A binder at this site on the DUF3343 domain-containing protein from Oscillospiraceae faced a mixed chemical surface. Nonpolar side chains from helices and strands lay alongside acidic and basic residues and a loop at the amino terminus, so hydrophobic groups had to be covered without stranding nearby charges. The starting design was a 91-residue minibinder. All structures and all gains, losses and neutral effects described here were computed rather than measured.

Target sequence: MWKRTEKCVVAFSTTFAAMAMEAACRAAGLPGRIIPLPRSISAGCGLCWAGPAESREAIEELVIKKHLDVDGIYAMIL

Starting binder sequence: SRRRRIRPTIYDIRELKSWLRFFQREVRYSRRRLRRFRRRGRRQGSRNNRQYRRQYRRLRRQLRFYQRVVREDRREIRQYRRILRRLLRAL

Folding the sequences together gives this model.
Amino acid sequence: MWKRTEKCVVAFSTTFAAMAMEAACRAAGLPGRIIPLPRSISAGCGLCWAGPAESREAIEELVIKKHLDVDGIYAMIL
Amino acid sequence: SRRRRIRPTIYDIRELKSWLRFFQREVRYSRRRLRRFRRRGRRQGSRNNRQYRRQYRRLRRQLRFYQRVVREDRREIRQYRRILRRLLRAL
């Protein structure tokens, strides 16, 4: 039986911002993928980046370093 | 224990399938948008200008992005099924 685990979920205001996050994460070797906006997040463009909870600090550093346009960063079980 | 052996996916198969359906719809919508944009450019004779070509590349990049997400989602579903099959055989 598969157990859902905590993820680091990043929401965006535009599809372009989501695409930029994915490109930055992949170039930095950060695991994760683009997912549809979970229903528990009330704002955003309908796309999120979801990665392991352990990646949160690295994601936050990447957002600052690359000036990525993010709407929020959340911890949630997926 | 060990890093065994069977590597679970980080997402439930039901989530992966639901996401696949969402991104397949986005591919269809992105294709339709691109077709309409190209048709409009032909009617207006604007296909050779810089503004048109920039917007065309933007729309095409978005379509290719969703197509890649669909391919990767399908790959994750296949990996999940292989892992599950191995677990069932080991029981």

In the starting model, Trp19, Phe22 and Phe23 on the binder's first helix lay against the target's strands, at Arg33 to Pro36 and Leu47. The binder's second helix covered target Thr15 and Met19 and formed salt bridges with target Glu22, Arg26 and Arg33. Each candidate was compared with its parent sequence, the best design at that point, and mutations were carried forward only when the candidate improved on it.

## Candidate 1: R40T

Against the target, the R40T form was predicted to perform on a par with the parent sequence. Neither arginine nor threonine at this first-helix position made a lasting contact with the target, which probably explains why removing the charge had no apparent effect.

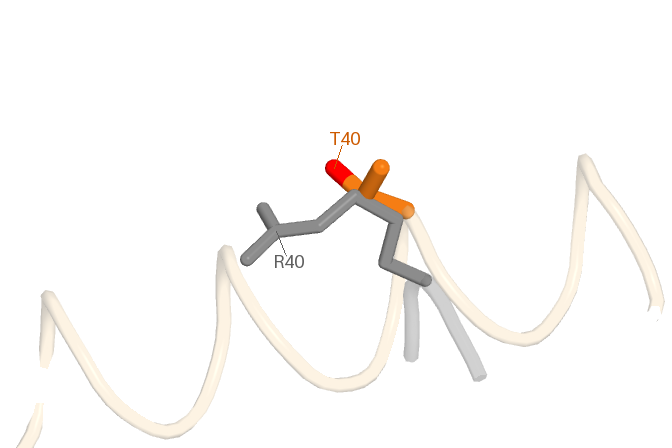
The R40T site, with no target residue near enough to draw; close-ups show the old side chain in gray, the new one in orange and any target residues in blue. Throughout, dashed lines are the polar contacts of just the one model drawn; the text goes by what most predictions agree on, which may be fewer bonds.

## Candidate 2: L16M

With L16M, the modelled binder held the target just as firmly. Leu16, on the first helix, had only grazed target Arg33, whereas the more flexible methionine rested against target Trp2. Sulfur pairs well with aromatic rings, but this contact brought no evident advantage.

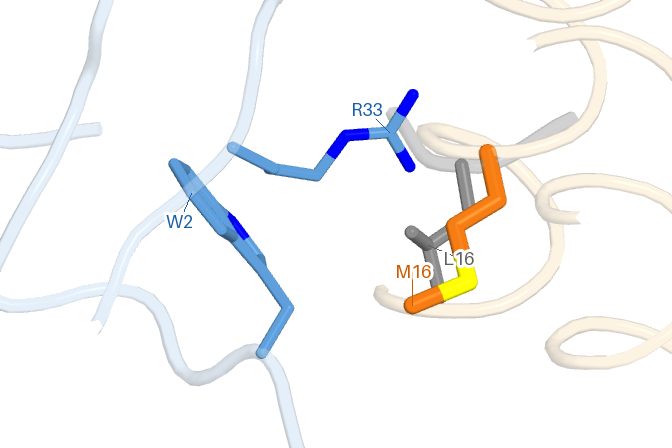
L16M with target Trp2 and Arg33.

## Candidate 3: Y66F

The Y66F variant was computed to bind as strongly as the parent sequence. Either ring on the second helix lay against target Thr15 and Leu47, although neighbouring binder Phe65 lost its contact with Leu47. The tyrosine hydroxyl appeared dispensable.

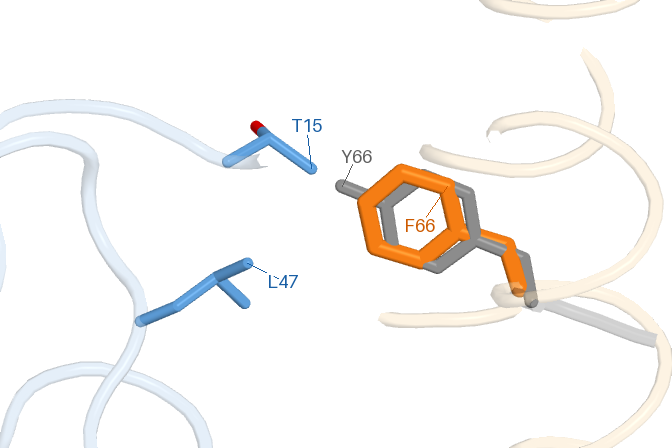
Y66F with target Thr15 and Leu47.

## Candidate 4: Q62F

When Q62F was made, predicted recognition of the target continued unaltered. Gln62, on the second helix, had contacted target Thr15. Phenylalanine also reached target Phe16 and Met19, and binder Val69 came against target Ile34. The ring suited these nonpolar neighbours, yet the broader contact did not translate into a gain.

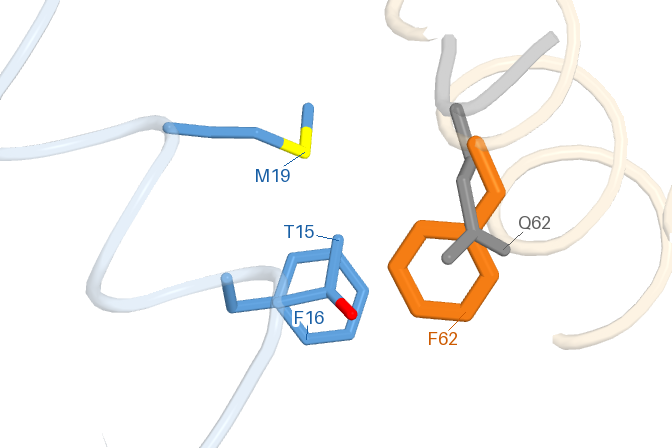
Q62F with target Thr15, Phe16 and Met19.

## Candidate 5: R61E

The R61E form performed comparably to the parent sequence in the predictions. The long arginine on the second helix had rested on target Met19, which the shorter glutamate scarcely reached. Neither that contact nor the positive charge seemed essential.

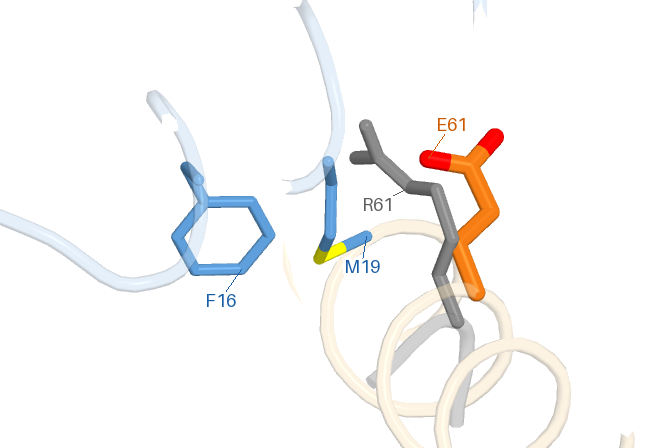
R61E with target Phe16 and Met19.

## Candidate 6: E15D/V69Y/Y80F

With E15D/V69Y/Y80F, the binder was expected to hold the target as firmly as before. On the first helix, Asp15 turned a marginal contact with target Arg4 into a salt bridge. On the second, Val69 had only brushed target Arg33, whereas Tyr69 lay against target Glu22, Arg33 and Ile34, hydrogen bonding to Glu22 and to the Ile34 backbone.

Meanwhile, binder Phe80 lost the contact that tyrosine had made with target Trp2, binder Glu76 lost its salt bridge to target Arg33, and binder Glu72 no longer sat near the like charge of target Glu22. Gains and losses may have cancelled, or the new polar bonds may only have repaid the cost of displacing water.

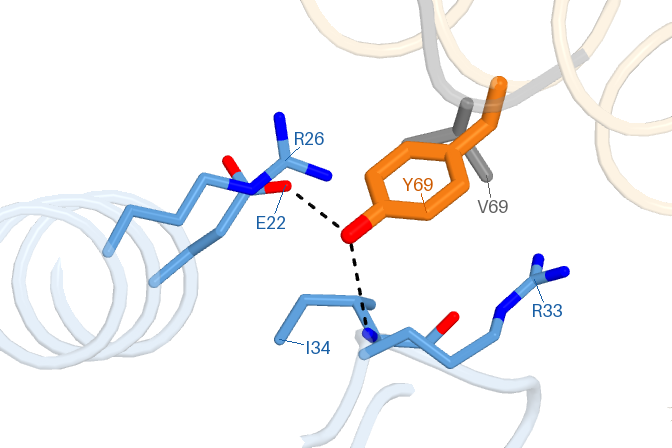
V69Y with target Glu22, Arg26, Arg33 and Ile34.

## Candidate 7: Y11F

Computed binding of the Y11F variant was as strong as that of the parent sequence. Tyr11, on the first helix, had no persistent partner, while phenylalanine settled against target Arg4. Aromatic rings can associate favorably with arginine, but this pairing apparently added little.

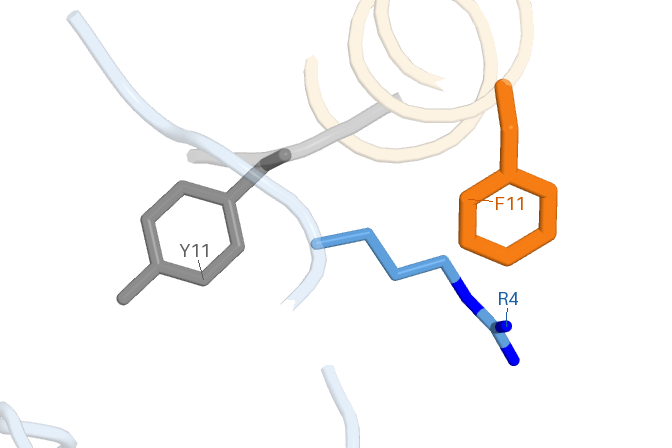
Y11F with target Arg4, the old binder superimposed on the new pose.

## Candidate 8: Y80F

After Y80F alone, modelled recognition of the target was unchanged. Both rings at this second-helix position contacted target Trp2, suggesting that the hydroxyl was unnecessary. The loss of that contact in candidate 6 was therefore not an inevitable result of Y80F.

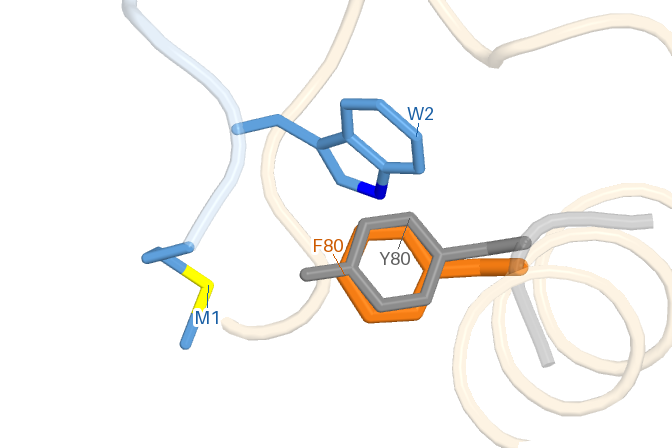
Y80F with target Met1 and Trp2.

## Candidate 9: Y11Q/F65W/Y80D

Against the target, the Y11Q/F65W/Y80D form was predicted to perform better than the parent sequence. On the second helix, Trp65 kept the contacts of phenylalanine with target Met19, Glu22, Ile34 and Leu47, extended to Thr15 and formed a hydrogen bond with Glu22. An indole offers both a broad nonpolar face and an NH donor, a plausible match for a hydrophobic patch bordered by a carboxylate.

Binder Gln11, like the tyrosine before it, had no stable partner, and Asp80 contacted target Met1 where Tyr80 had met Trp2. Binder Thr9 and Asp12 also gained contacts with target Met1 and Trp2, respectively. None of these mutations was tested alone, so the improvement could not be assigned to any one. All three were carried forward in the new parent sequence.

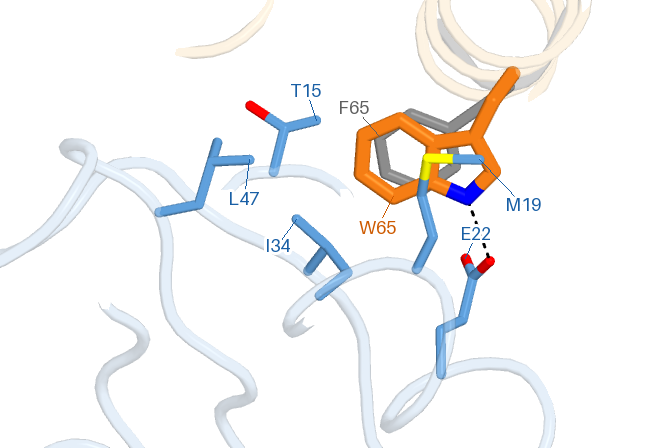
F65W with target Thr15, Met19, Glu22, Ile34 and Leu47.

## Candidate 10: F22E

With F22E, the modelled binder held the target less firmly. Phe22, on the first helix, had covered target Pro36 and Leu47. Glutamate retained only Pro36, and binder Asp80 lost touch with target Met1. A likely cost was the placement of a carboxylate, which strongly prefers water, beside a nonpolar surface. The mutation was discarded.

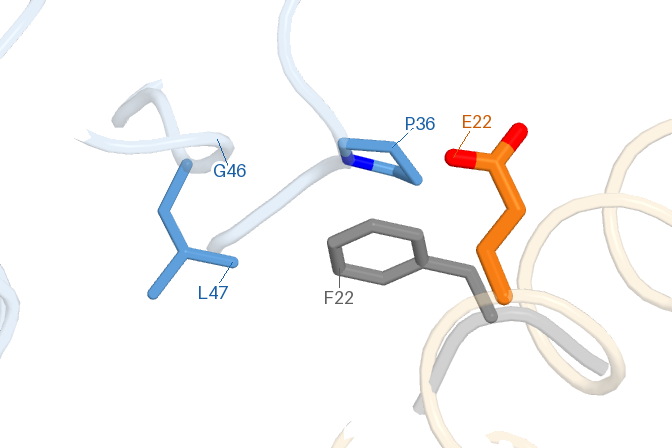
F22E with target Pro36, Gly46 and Leu47.

## Candidate 11: Q44N

The Q44N variant was predicted to bind as strongly as the parent sequence. This first-helix position made no sustained target contact with either amide, consistent with its indifference to a shorter side chain.

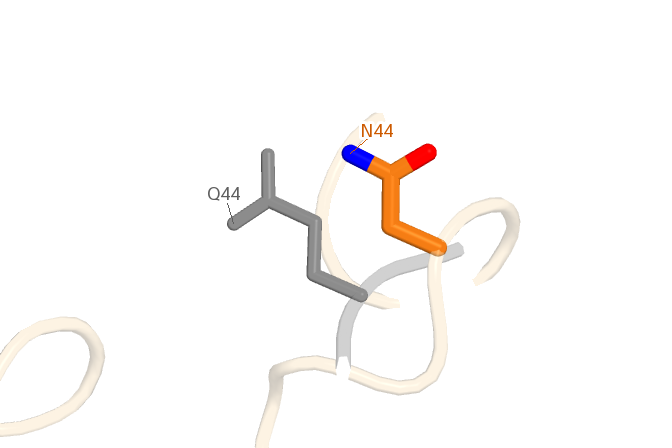
The Q44N site, with no target residue near enough to draw.

## Candidate 12: D12S

When D12S was made, predicted recognition of the target improved. Asp12, on the first helix, had contacted target Trp2. Serine kept that contact, added target Met1 and hydrogen bonded to the Trp2 backbone. A small, neutral hydroxyl probably fitted against the terminal loop more readily than a carboxylate, although the new bond and the removal of charge could not be separated as causes. D12S was carried forward into the parent sequence.

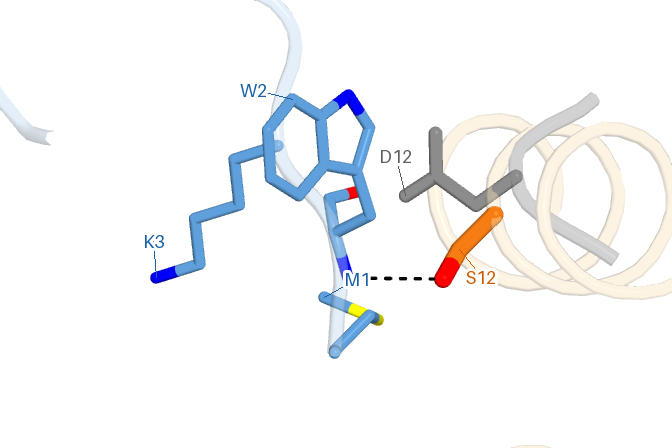
D12S with target Met1, Trp2 and Lys3.

## Candidate 13: T9V

The computed performance of the T9V form matched that of the new parent sequence. Threonine and valine are similar in shape, and both contacted target Met1 from the first helix. Binder Ser12 lost its own contact with Met1, suggesting that this part of its interaction was dispensable.

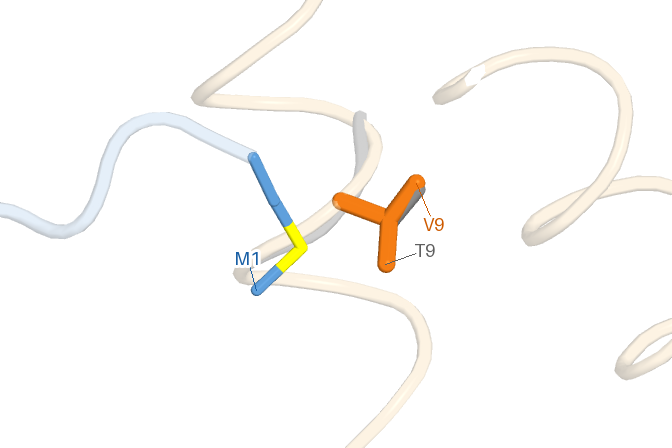
T9V with target Met1.

## Candidate 14: W19F

With W19F, the binder was predicted to hold the target just as firmly. Phenylalanine preserved the contacts of the first-helix tryptophan with target Trp2, Arg33, Ile35 and Pro36. Binder Glu15 and Leu16 came against Trp2, while binder Ser12 lost target Met1. The smaller ring appeared sufficient, perhaps helped by these adjustments.

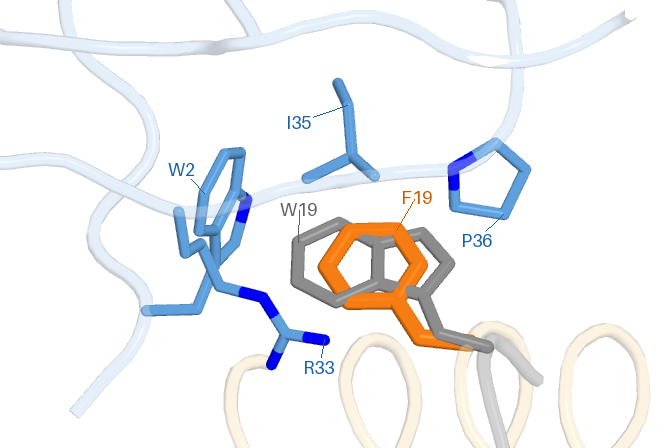
W19F with target Trp2, Arg33, Ile35 and Pro36.

## Candidate 15: F22Q/R61Q/Y66F

In the models, the F22Q/R61Q/Y66F variant bound as strongly as the parent sequence. On the second helix, Gln61 maintained the contact with target Met19, and Phe66 those with target Thr15 and Leu47. On the first, Gln22 kept target Pro36 but lost Leu47, and binder Phe23 also lost Leu47.

Glutamine and glutamate at binder position 22 thus gave up the same contact with different outcomes. This pointed to charge, more than loss of the ring, as the liability in F22E, although the accompanying mutations here could have compensated.

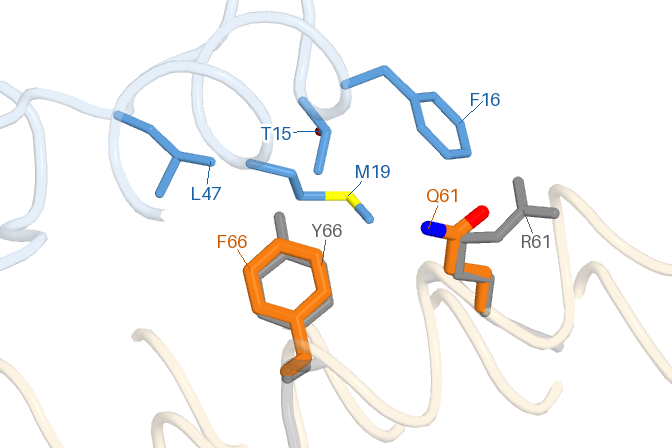
Y66F and R61Q with target Thr15, Phe16, Met19 and Leu47.

## Candidate 16: S12M/F23V/D73W

Once S12M/F23V/D73W was introduced, computed recognition of the target deteriorated. On the first helix, Met12 still touched target Trp2 but lacked serine's backbone hydrogen bond and its contact with target Met1. Binder Phe23 had spanned target Ile34, Ile35, Pro36 and Leu47, whereas valine only skimmed Leu47. On the second helix, Trp73 exchanged a salt bridge with target Arg33 for contacts with Ile35 and Pro36.

Binder Thr9 and Asp80 also lost target Met1, and binder Trp19 lost target Trp2. New contacts from binder Phe22 to target Gly46 and binder Trp65 to target Ala18, plus a hydrogen bond from binder Tyr66 to target Thr15, evidently did not compensate. Any of the three mutations could have contributed, and none was retained.

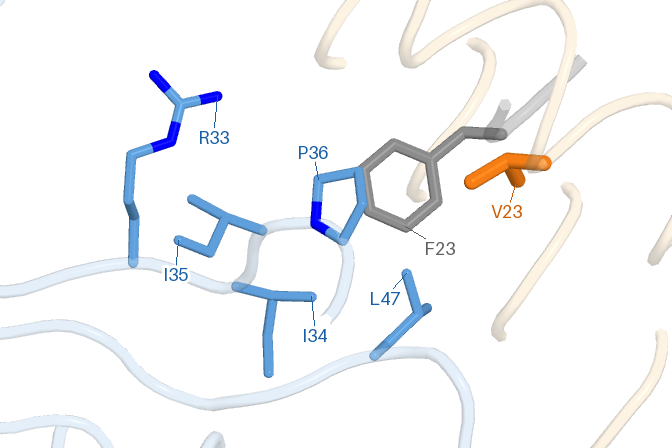
F23V with target Arg33, Ile34, Ile35, Pro36 and Leu47.

## Candidate 17: E76L

The E76L form was expected to perform on a par with the parent sequence. Glu76, on the second helix, had formed a salt bridge with target Arg33, which leucine hardly touched. Binder Glu72 also lost both its salt bridge with target Arg26 and its unfavorable proximity to target Glu22. Binder Asp73 still paired with Arg33 and may have made Glu76 redundant.

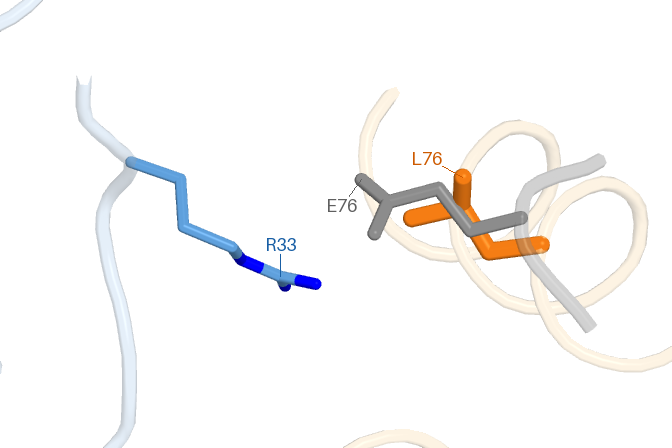
E76L with target Arg33.

## Candidate 18: R58L

With R58L, the modelled hold on the target was as firm as before. Both arginine and leucine on the second helix rested against target Phe16, suggesting that an aliphatic side chain served as well there as a charged one.

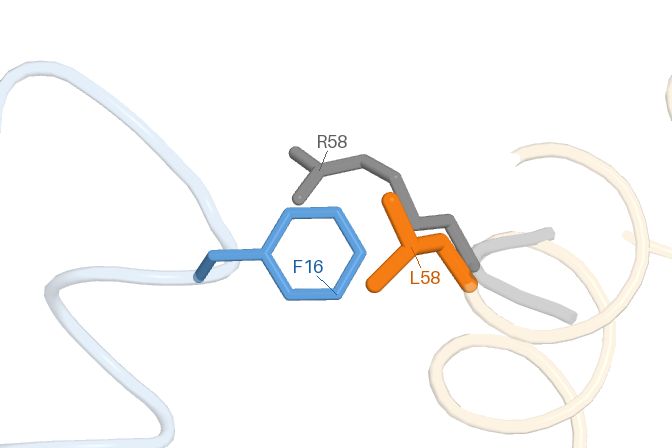
R58L with target Phe16.

## Final design and site preferences

The best design overall was candidate 12, which carried Y11Q/D12S/F65W/Y80D. It was predicted to bind better than the starting design, and its interface was modelled with confidence.

Final binder sequence: SRRRRIRPTIQSIRELKSWLRFFQREVRYSRRRLRRFRRRGRRQGSRNNRQYRRQYRRLRRQLRWYQRVVREDRREIRQDRRILRRLLRAL

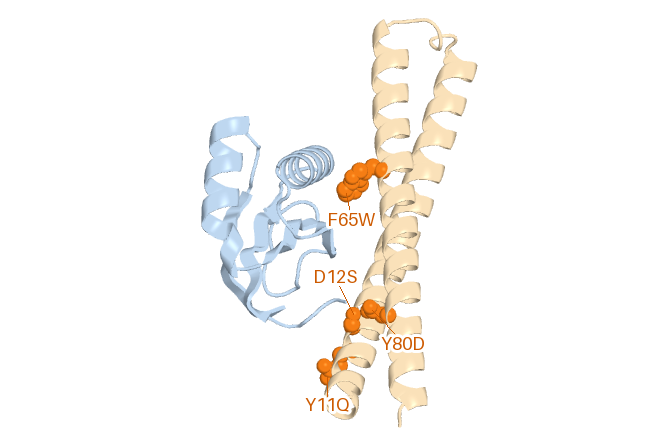
The final complex, with the target in pale blue, the binder in pale orange and the side chains that differ from the starting design as orange spheres.

The predictions favored a binder with aromatic side chains at positions 19 and 23 over the target's strands, and with tryptophan at 65 spanning helix and strand residues while hydrogen bonding to target Glu22. Either tryptophan or phenylalanine served at 19, whereas the evidence for 23 and 65 came only from combined mutations, with Trp65 arriving alongside Gln11 and Asp80. The clearest single gain came from a small, neutral hydrogen-bonding residue, serine, at binder position 12 beside the backbone of target Trp2.

Around these positions, the binder tolerated substitutions at 9, 58, 61, 62, 66 and 76, and additional contacts did not reliably improve predicted binding. The predictions disfavored a negative charge at binder position 22, next to target Pro36 and Leu47. They also disfavored simultaneously enlarging binder Ser12, shrinking Phe23 and replacing Asp73, an acidic partner of target Arg33.